# Editing an antibody Fv against the toxin RelE

The binder covered a mostly helical surface of the toxin RelE, bordered by a short strand. That surface mixed exposed hydrophobic side chains with lysines, an arginine and glutamates.

Target sequence: MDYKIKFLKNVTEKDLPSLPIKIESRVNKAIQERLTVDPVNLGEPLYHSFKGFRRLRVGDYRIMYCADTTKHEVTIVTIGHRDTIYEKALKVLKNHVFQ

Starting Fv: VH: EVQLVESGGGLVQPGGSLRLSCAASGFTLSHGQMNWVRQAPGKGLEWVGEIRPKSQGGTTHYAESVKGRFTISRDDSKNSLYLQMNSLKTEDTAVYYCARPGSFIVQIGGKIRRTAPWGQGTTVTVSS VL: DIVMTQTPLSLSVTPGQPASISCKSSQSLEEDEDVTLLNWVLQKPGQSPQRLIYEVSNRDSGVPDRFSGSGSGTDFTLKISRVEAEDVGVYYCMQYERRLTFGQGTKLEIK

Folding the sequences together gives this model.
């Protein structure tokens, strides 16, 4: 059963358009082909401040998401370069409530 | 609901100047790469120039035919892209489009749409 | 710059017959990363361009399945399995691996 993909507003308005265009295409492909199918096994779990979230690698970039296996939903939280993604994620999580 | 609307075209004499605008709605223009593309009457599509994403320094590049005469800029407060055209020539006569070659992803209420809009264009006529 | 060369530049097709448009790039478009940034755009008479196919083979929403794209490297093809009157217009291939460039266009007409 495929997972439904949801994007936080910052992802569609800022993160995705800001990527190098080839990376954006690869990220979109990865979300559609990998995170819709097996978000729990294809991404790596995160810990501490990001407990309950996972990441998927696309080159030097990272897709941070959470998966609800009961609702079969994946929420894309932020996308960014490996060097900056966690700082971005902290800002997003500070202003957003997840269940 | 992603829209691109070009404006500012008109009739101008050779050697004149004109500034085109491209207003974006449904996404934030400054975060993405944008292009100007033109089409002379009865001719094909021709790339004019690009502006890189703000995150990549916002650098600009131009086709050789317009380099030194045209300048691309954007205004974040108005969510708009501009093409300043100086020293216009008759061969600059065309319909001008702003475009992003990749897809925009828009999500409202859980619906995801992948879109790549083209505006209606704005016509520039350079004639004596 | 990557030069895009379309053939033929003009097609006249009897309704119901297939059509095929070739697009060749001066450099390979898939050197890395398994994604090829090549699109097909249709400009119908009196209209603005509209994307038909993105990333070689993916049909945009609302594009009939009689349109198909294929290819890799330097050679790409748009096929229309059964041409209809509404398919009239000028077809452009375009690449954006680098600076955006277009083929010359292929004008499709009904015989």
């Amino acid at each position: 059963m495929d997972y439904k993909i949801k994007f936080l507003k910052n992802v569609t308005e800022k993160d995705l358009p800001s990527l190098p265009i080839k990376i954006e295409s690869r990220v979109n492909k990865a979300i559609q082909e990998r995170l819709t199918v097996d978000p729990v096994n294809l991404g790596e779990p995160l810990y501490h401040s990001f407990k309950g979230f996972r990441r998927l690698r696309v080159g030097d970039y990272r897709i941070m998401y959470c998966a609800d296996t009961t609702k079969h939903e994946v929420t894309i939280v932020t996308i960014g370069h490996r060097d900056t993604i966690y700082e971005k994620a902290l800002k997003v999580l500070k202003n957003h409530v997840f269940q | 609901e992603v829209q691109l609307v070009e404006s500012g075209g008109g009739l101008v004499q050779p050697g004149g100047s004109l500034r085109l605008s491209c207003a974006a709605s449904g996404f934030t223009l400054s975060h993405g790469q944008m292009n100007w593309v033109r089409q002379a009457p009865g001719k094909g599509l021709e790339w004019v120039g690009e502006i890189r994403p703000k995150s990549q320094g916002g650098t600009t590049h131009y086709a050789e035919s317009v380099k030194g005469r045209f300048t691309i800029s954007r205004d974040d407060s108005k969510n708009s892209l501009y093409l300043q055209m100086n020293s216009l020539k008759t061969e600059d006569t065309a319909v001008y489009y702003c475009a992003r070659p990749g897809s925009f992803i828009v999500q409202i209420g859980g619906k995801i749409r992948r879109t790549a809009p083209w505006g209606q264009g704005t016509t520039v006529t350079v004639s004596s | 710059d990557i030069v895009m060369t379309q053939t033929p530049l003009s097609l006249s097709v009897t309704p119901g017959q297939p059509a095929s448009i070739s697009c060749k790039s001066s450099q390979s478009l898939e050197e890395d990363e398994d994604v090829t940034l090549l699109n097909w755009v249709l400009q119908k008479p009196g209209q603005s361009p509209q994307r038909l196919i993105y990333e070689v083979s993916n049909r945009d929403s609302g594009v009939p399945d009689r349109f198909s794209g294929s290819g890799s490297g330097t050679d790409f093809t748009l096929k229309i399995s059964r041409v209809e009157a509404e398919d009239v217009g000028v077809y452009y291939c375009m690449q954006y691996e680098r600076r955006l460039t277009f083929g010359q266009g292929t004008k499709l007409e009904i015989k």

Every structure and outcome here was computed, and none was measured in an assay. Binder residues carry H: for the heavy chain or L: for the light chain, and residues without a prefix belong to RelE. Numbering is sequential along each chain. Each mutant was built on the best design so far and compared with it.

## 1. H:T28V/L:E55R

With H:T28V/L:E55R on the binder, predicted affinity decreased relative to the starting design. H:Thr28 had only grazed Glu13, while L:Glu55 in CDR-L2 had hydrogen-bonded to Ser25. The mutant had no reliable pose to inspect. Replacing an acceptor with a cation beside a basic helix was a plausible cause, but neither edit was tested alone, and both were dropped.

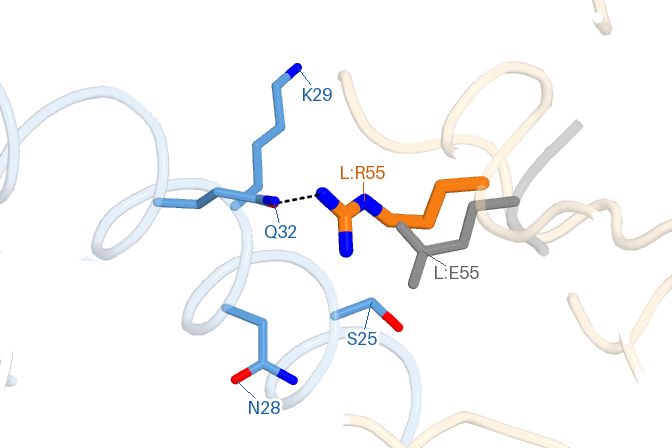
L:E55R near Ser25, Asn28 and Lys29, with the old side chain gray, the new one orange and target residues blue. These views use one predicted model apiece and draw its polar contacts as dashes; only those that persist from model to model count as bonds in the text.

## 2. L:E33V/L:V35Q

Let's talk about L:E33V/L:V35Q. It badly hurt predicted binding and was discarded. In CDR-L1, L:Glu33 had lacked a steady partner, but L:Val35 had rested against Lys22 and Ser25, with its backbone hydrogen-bonded to Lys22. The mutant could not be placed with confidence. A longer, polar glutamine may have fitted poorly, and losing a negative charge may also have mattered.

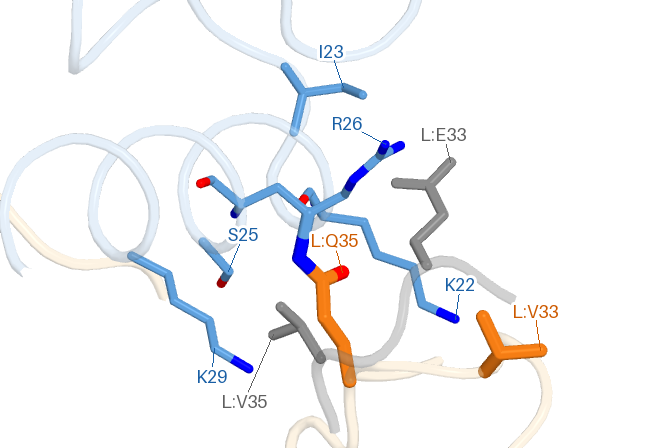
L:E33V/L:V35Q beside Lys22, Ser25, Arg26 and Lys29.

## 3. L:D32W/L:V35D

Binding after L:D32W/L:V35D was predicted to be sharply reduced, so neither edit was kept. L:Asp32 had merely brushed Lys22, and no dependable pose emerged for the mutant. Aspartate might seem a good neighbor for lysine, but it is costly to strip of water where a valine used to pack. The bulky tryptophan could also have contributed.

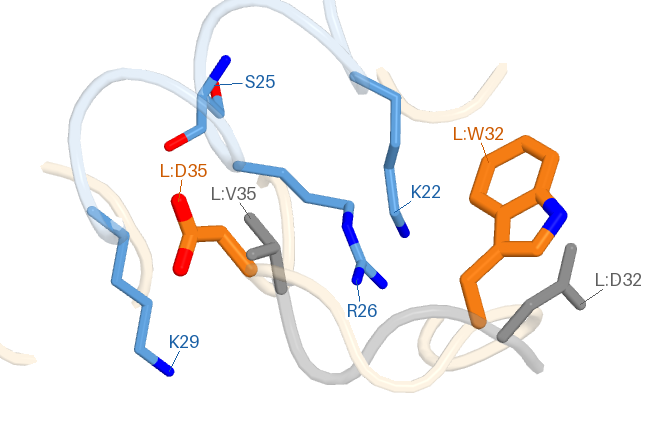
L:D32W/L:V35D laid onto the earlier design's pose, near Lys22, Ser25, Arg26 and Lys29.

## 4. H:I105L

Computationally, the binder carrying H:I105L bound comparably to the best design so far. H:Ile105 in CDR-H3 had packed against Phe7, Thr12 and Leu16. Leucine kept Phe7 and traded the others for Asn28, while H:Gln107 lost its hydrogen bond and packing with Phe7. The patch apparently accepted another aliphatic shape without rewarding it, and isoleucine stayed.

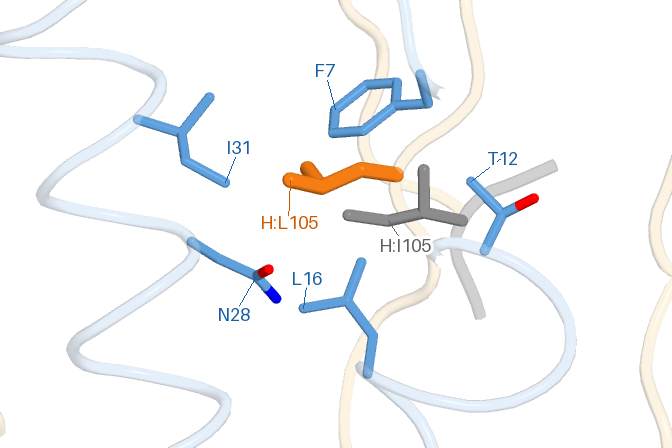
H:I105L among Phe7, Thr12, Leu16 and Asn28.

## 5. H:R100N

In silico, H:R100N greatly lowered affinity and was rejected. H:Arg100 in CDR-H3 had formed a salt bridge with Glu24. Asparagine is neutral and much shorter, and the mutant found no trustworthy pose. This lone edit showed that the position mattered, most likely through the charge pair.

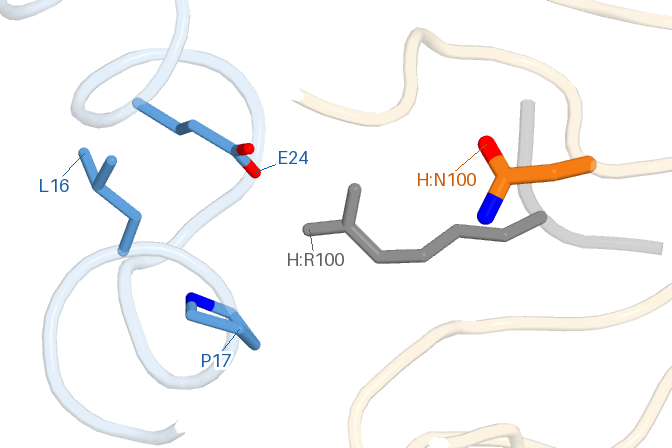
H:R100N near Leu16, Pro17 and Glu24.

## 6. H:P53D

With H:P53D on the binder, predicted affinity roughly matched the best design so far. H:Pro53 in CDR-H2 had skimmed Ser18, and aspartate touched Leu19 and Pro20 just as lightly, as might be expected at the rim. New packing of H:Thr28 against Lys14 and H:Arg100 against Ile21 brought no net benefit, so proline remained.

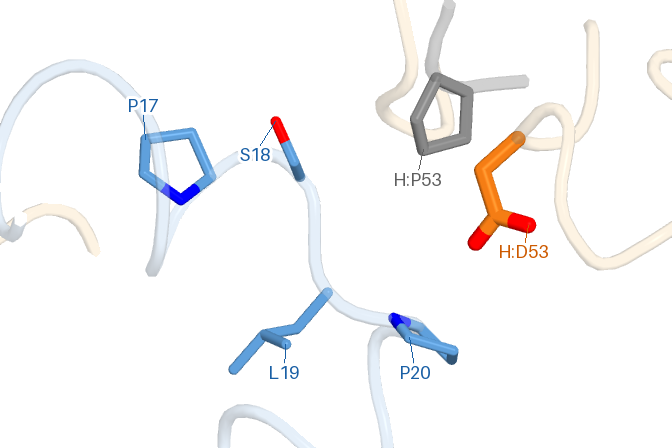
H:P53D beside Pro17, Ser18, Leu19 and Pro20.

## 7. H:H31W

Now for H:H31W. It made little difference to modelled binding and was not adopted. Like histidine, tryptophan at this CDR-H1 position lay against Lys14 and Ser18 and shared a backbone-to-backbone hydrogen bond with Ser18, which probably explained the tolerance. Elsewhere, H:Gln107 moved its hydrogen bond from the backbone of Phe7 to that of Ile5, and H:Ile112 reached Gln32.

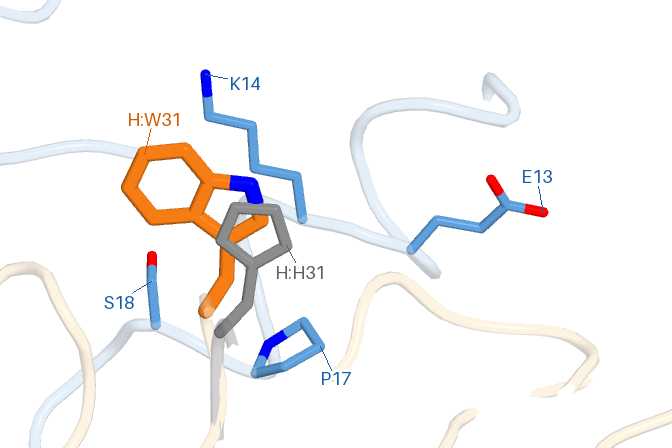
H:H31W near Glu13, Lys14, Pro17 and Ser18.

## 8. L:V35Y

Binding after L:V35Y was predicted to be much weaker, and valine was retained. Its close fit against Lys22 and Ser25 gave way to an uncertain pose. This time the position was tested alone, and tyrosine was probably too large. The glutamine and aspartate mutants were also consistent with a need for something compact and nonpolar.

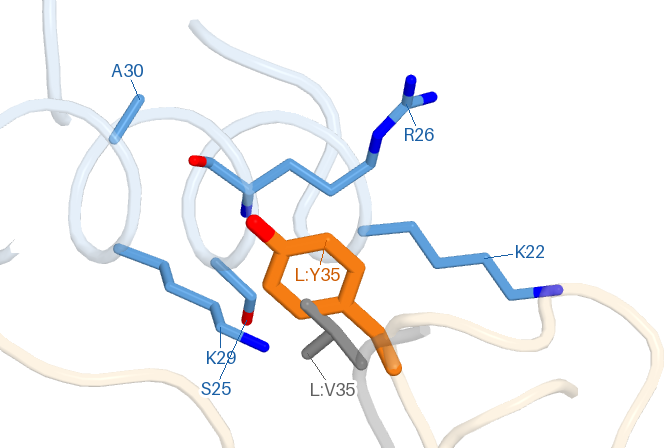
L:V35Y beside Lys22, Ser25, Arg26 and Lys29.

## 9. H:R100T/H:I105N

Computationally, the binder carrying H:R100T/H:I105N bound far less favorably than the best design so far and was set aside. It removed the cation paired with Glu24, made the partner of Phe7 and Leu16 polar, and gave no reliable complex. Replacing the arginine had already been very costly by itself, so any added penalty from H:Asn105 was unclear.

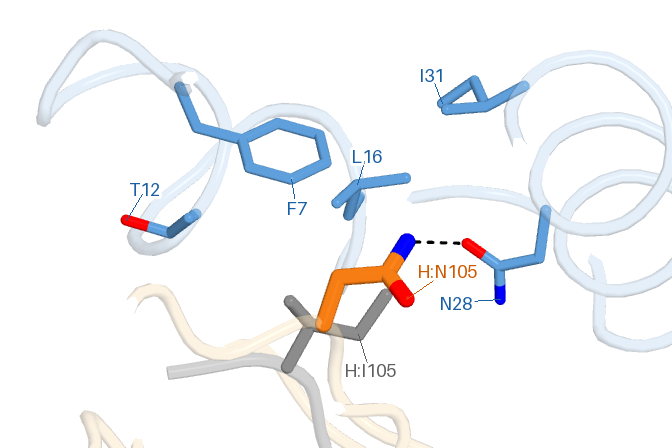
The H:I105N edit among Phe7, Thr12, Leu16 and Asn28.

## 10. H:Q107Y

In silico, H:Q107Y lowered affinity, so glutamine stayed. H:Gln107 in CDR-H3 had lain along Lys6 and Phe7 and hydrogen-bonded to the Phe7 backbone. The mutant's placement was uncertain, but a rigid tyrosine ring probably could not meet the strand the way a flexible amide did.

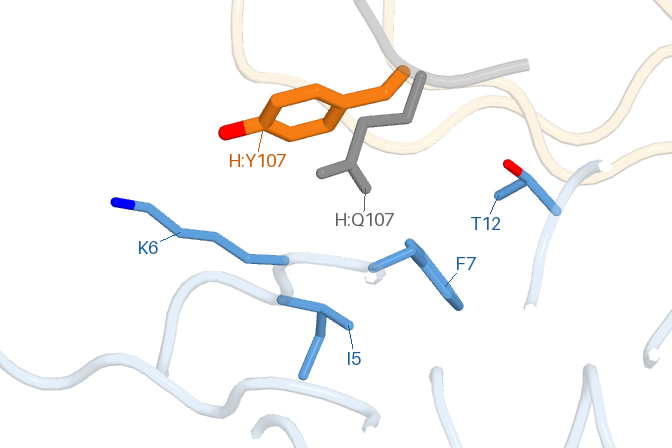
H:Q107Y near Ile5, Lys6, Phe7 and Thr12.

## 11. L:E97D

With L:E97D on the binder, computed affinity stayed about level. The shorter acid in CDR-L3 preserved the salt bridge to Lys22, suggesting that charge mattered more than reach. L:Glu30 gained a bridge to Lys22 and L:Asp34 one to Lys29, but L:Val35 lost its backbone hydrogen bond and H:Gln107 its packing against Phe7. The edit was not carried forward.

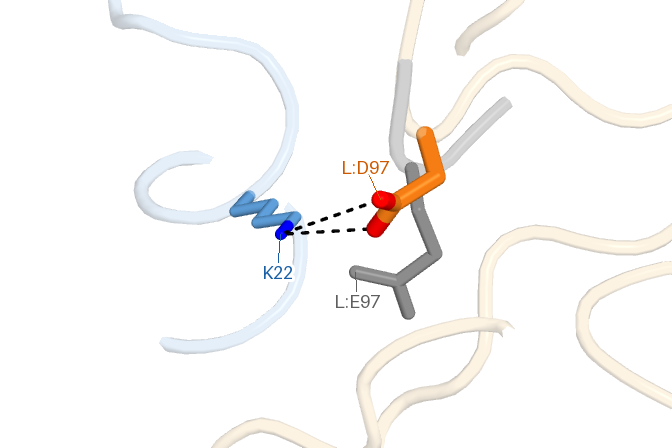
L:E97D beside Lys22.

## 12. L:D32E

Consider L:D32E. It left predicted binding essentially unchanged and was not kept. Where aspartate had hardly reached Lys22, glutamate formed a salt bridge with Arg26. Exposed charge pairs often gain little over contact with water, which may have been the case here.

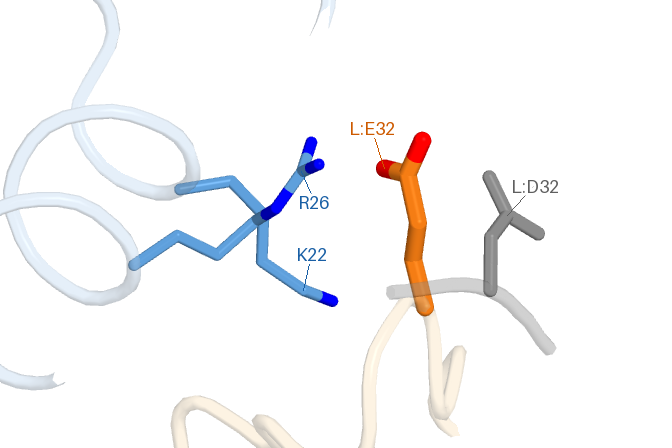
L:D32E near Lys22 and Arg26.

## 13. H:H31Y/L:E97Y

Binding after H:H31Y/L:E97Y was predicted to be reduced, and both edits were dropped. H:His31 had contacted Lys14 and Ser18, L:Glu97 had paired with Lys22, and the mutant lacked a well-defined pose. Since the heavy-chain position had tolerated tryptophan, the lost acid was the likelier cause, although the pair could not prove that.

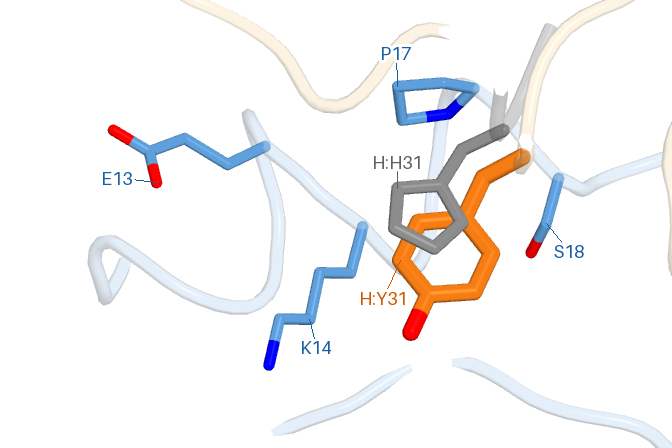
The H:H31Y edit near Glu13, Lys14, Pro17 and Ser18.

## 14. H:G32F

Computationally, the binder carrying H:G32F bound more favorably and became the best design so far. H:Gly32 in CDR-H1 had scarcely met Pro17, whereas phenylalanine packed against it. H:His31 gained a hydrogen bond to the Glu13 backbone, and H:Gln56 one to the Ser18 backbone. Packing was lost between H:Pro101 and Ile21, H:Ile105 and Leu16, and H:Gln107 and Lys6. The benefit could have come from the ring or from a loop steadied by replacing glycine.

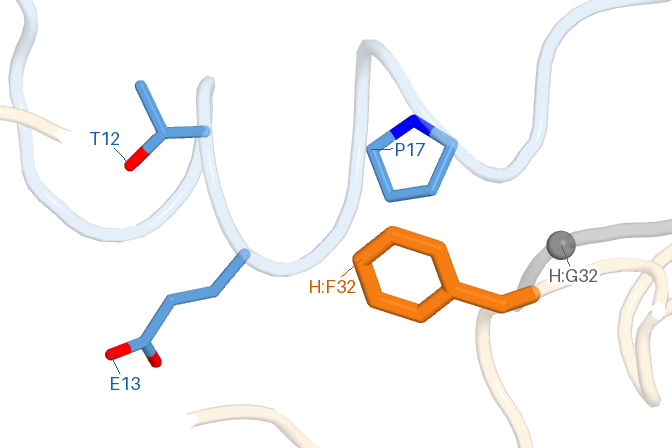
H:G32F near Thr12, Glu13 and Pro17.

## 15. H:I105L

In silico, H:I105L did not appreciably alter affinity in the H:Phe32 background. Here isoleucine had only glancing contacts with Thr12, Leu16 and Asn28, and leucine settled against Thr12. The two isomers again seemed interchangeable, and isoleucine was retained.

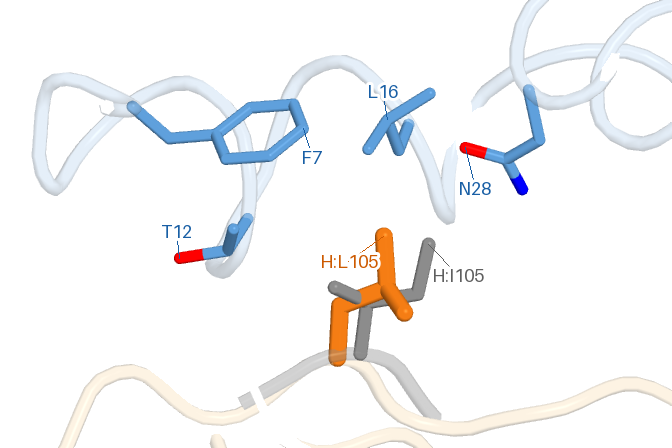
H:I105L beside Phe7, Thr12, Leu16 and Asn28.

## 16. H:F32N

With H:F32N on the binder, predicted affinity increased relative to the best design so far, and the edit was kept. Asparagine only brushed Pro17, while H:Ile105 gained packing against Asn28 and H:Gln107 against Phe7. Aromatic contact with Pro17 was therefore dispensable. An effect on loop shape would fit both replacements for glycine, though the local contacts did not explain why asparagine did better.

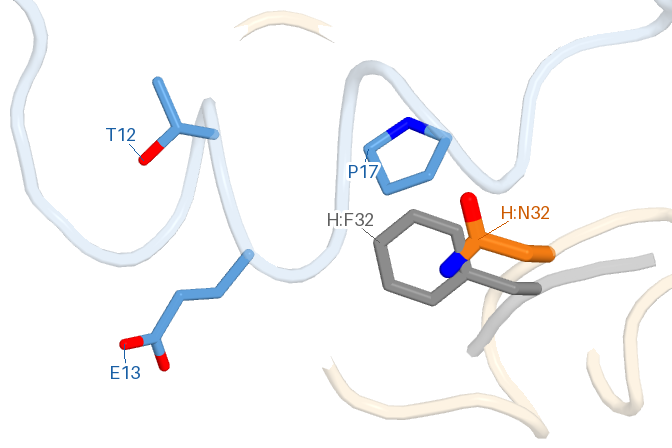
H:F32N near Thr12, Glu13 and Pro17.

## 17. H:R52K/L:L100V

Let's talk about H:R52K/L:L100V. It helped predicted binding, and both edits were kept. Neither position, in CDR-H2 and CDR-L3 respectively, held a steady target contact before or after. Elsewhere, H:Gln33 gained packing against Ile21, and H:Arg100 a hydrogen bond to the Pro17 backbone. The smaller side chains may have let neighboring residues settle, but neither edit could be credited alone.

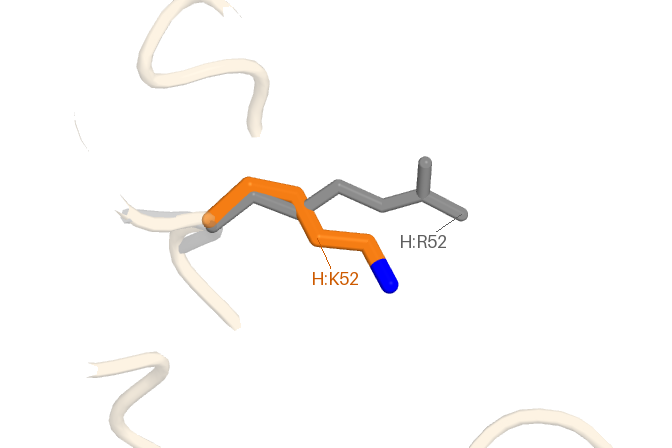
The H:R52K edit, with no target residue close enough to be drawn.

## What RelE wanted from a binder

The best design overall was mutant 17, carrying H:G32N/H:R52K/L:L100V relative to the start, and it was predicted to bind far better than the starting Fv.

Final Fv: VH: EVQLVESGGGLVQPGGSLRLSCAASGFTLSHNQMNWVRQAPGKGLEWVGEIKPKSQGGTTHYAESVKGRFTISRDDSKNSLYLQMNSLKTEDTAVYYCARPGSFIVQIGGKIRRTAPWGQGTTVTVSS VL: DIVMTQTPLSLSVTPGQPASISCKSSQSLEEDEDVTLLNWVLQKPGQSPQRLIYEVSNRDSGVPDRFSGSGSGTDFTLKISRVEAEDVGVYYCMQYERRVTFGQGTKLEIK

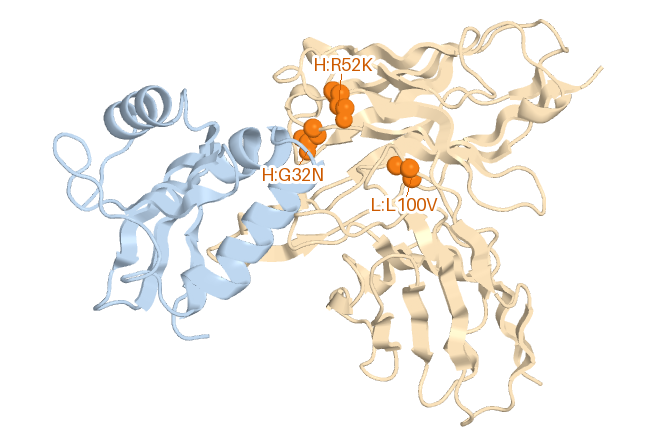
The final complex, with RelE pale blue, the binder pale orange and side chains that differ from the start as orange spheres.

Along the helical surface, the predictions favored a long cation, H:Arg100, opposite Glu24 and an acid, L:Glu97 or L:Asp97, opposite Lys22. They also favored compact, nonpolar L:Val35 against Lys22 and Ser25 and, less certainly, the acceptor L:Glu55 beside Ser25. Near Phe7, they favored aliphatic H:Ile105 or H:Leu105, with the amide of H:Gln107 bonding to the strand backbone. H:His31 held Ser18 through its backbone and could be swapped for tryptophan.

The predicted gains came from positions with little or no direct contact in the final complex: H:Asn32, and H:Lys52 together with L:Val100. The predictions argued against short neutral replacements for H:Arg100, bulky or probably polar ones for L:Val35, and tyrosine for H:Gln107. On the weaker evidence of paired edits, they also argued against removing the acids at L:Glu55 and L:Glu97. Extra salt bridges from CDR-L1 brought no clear benefit.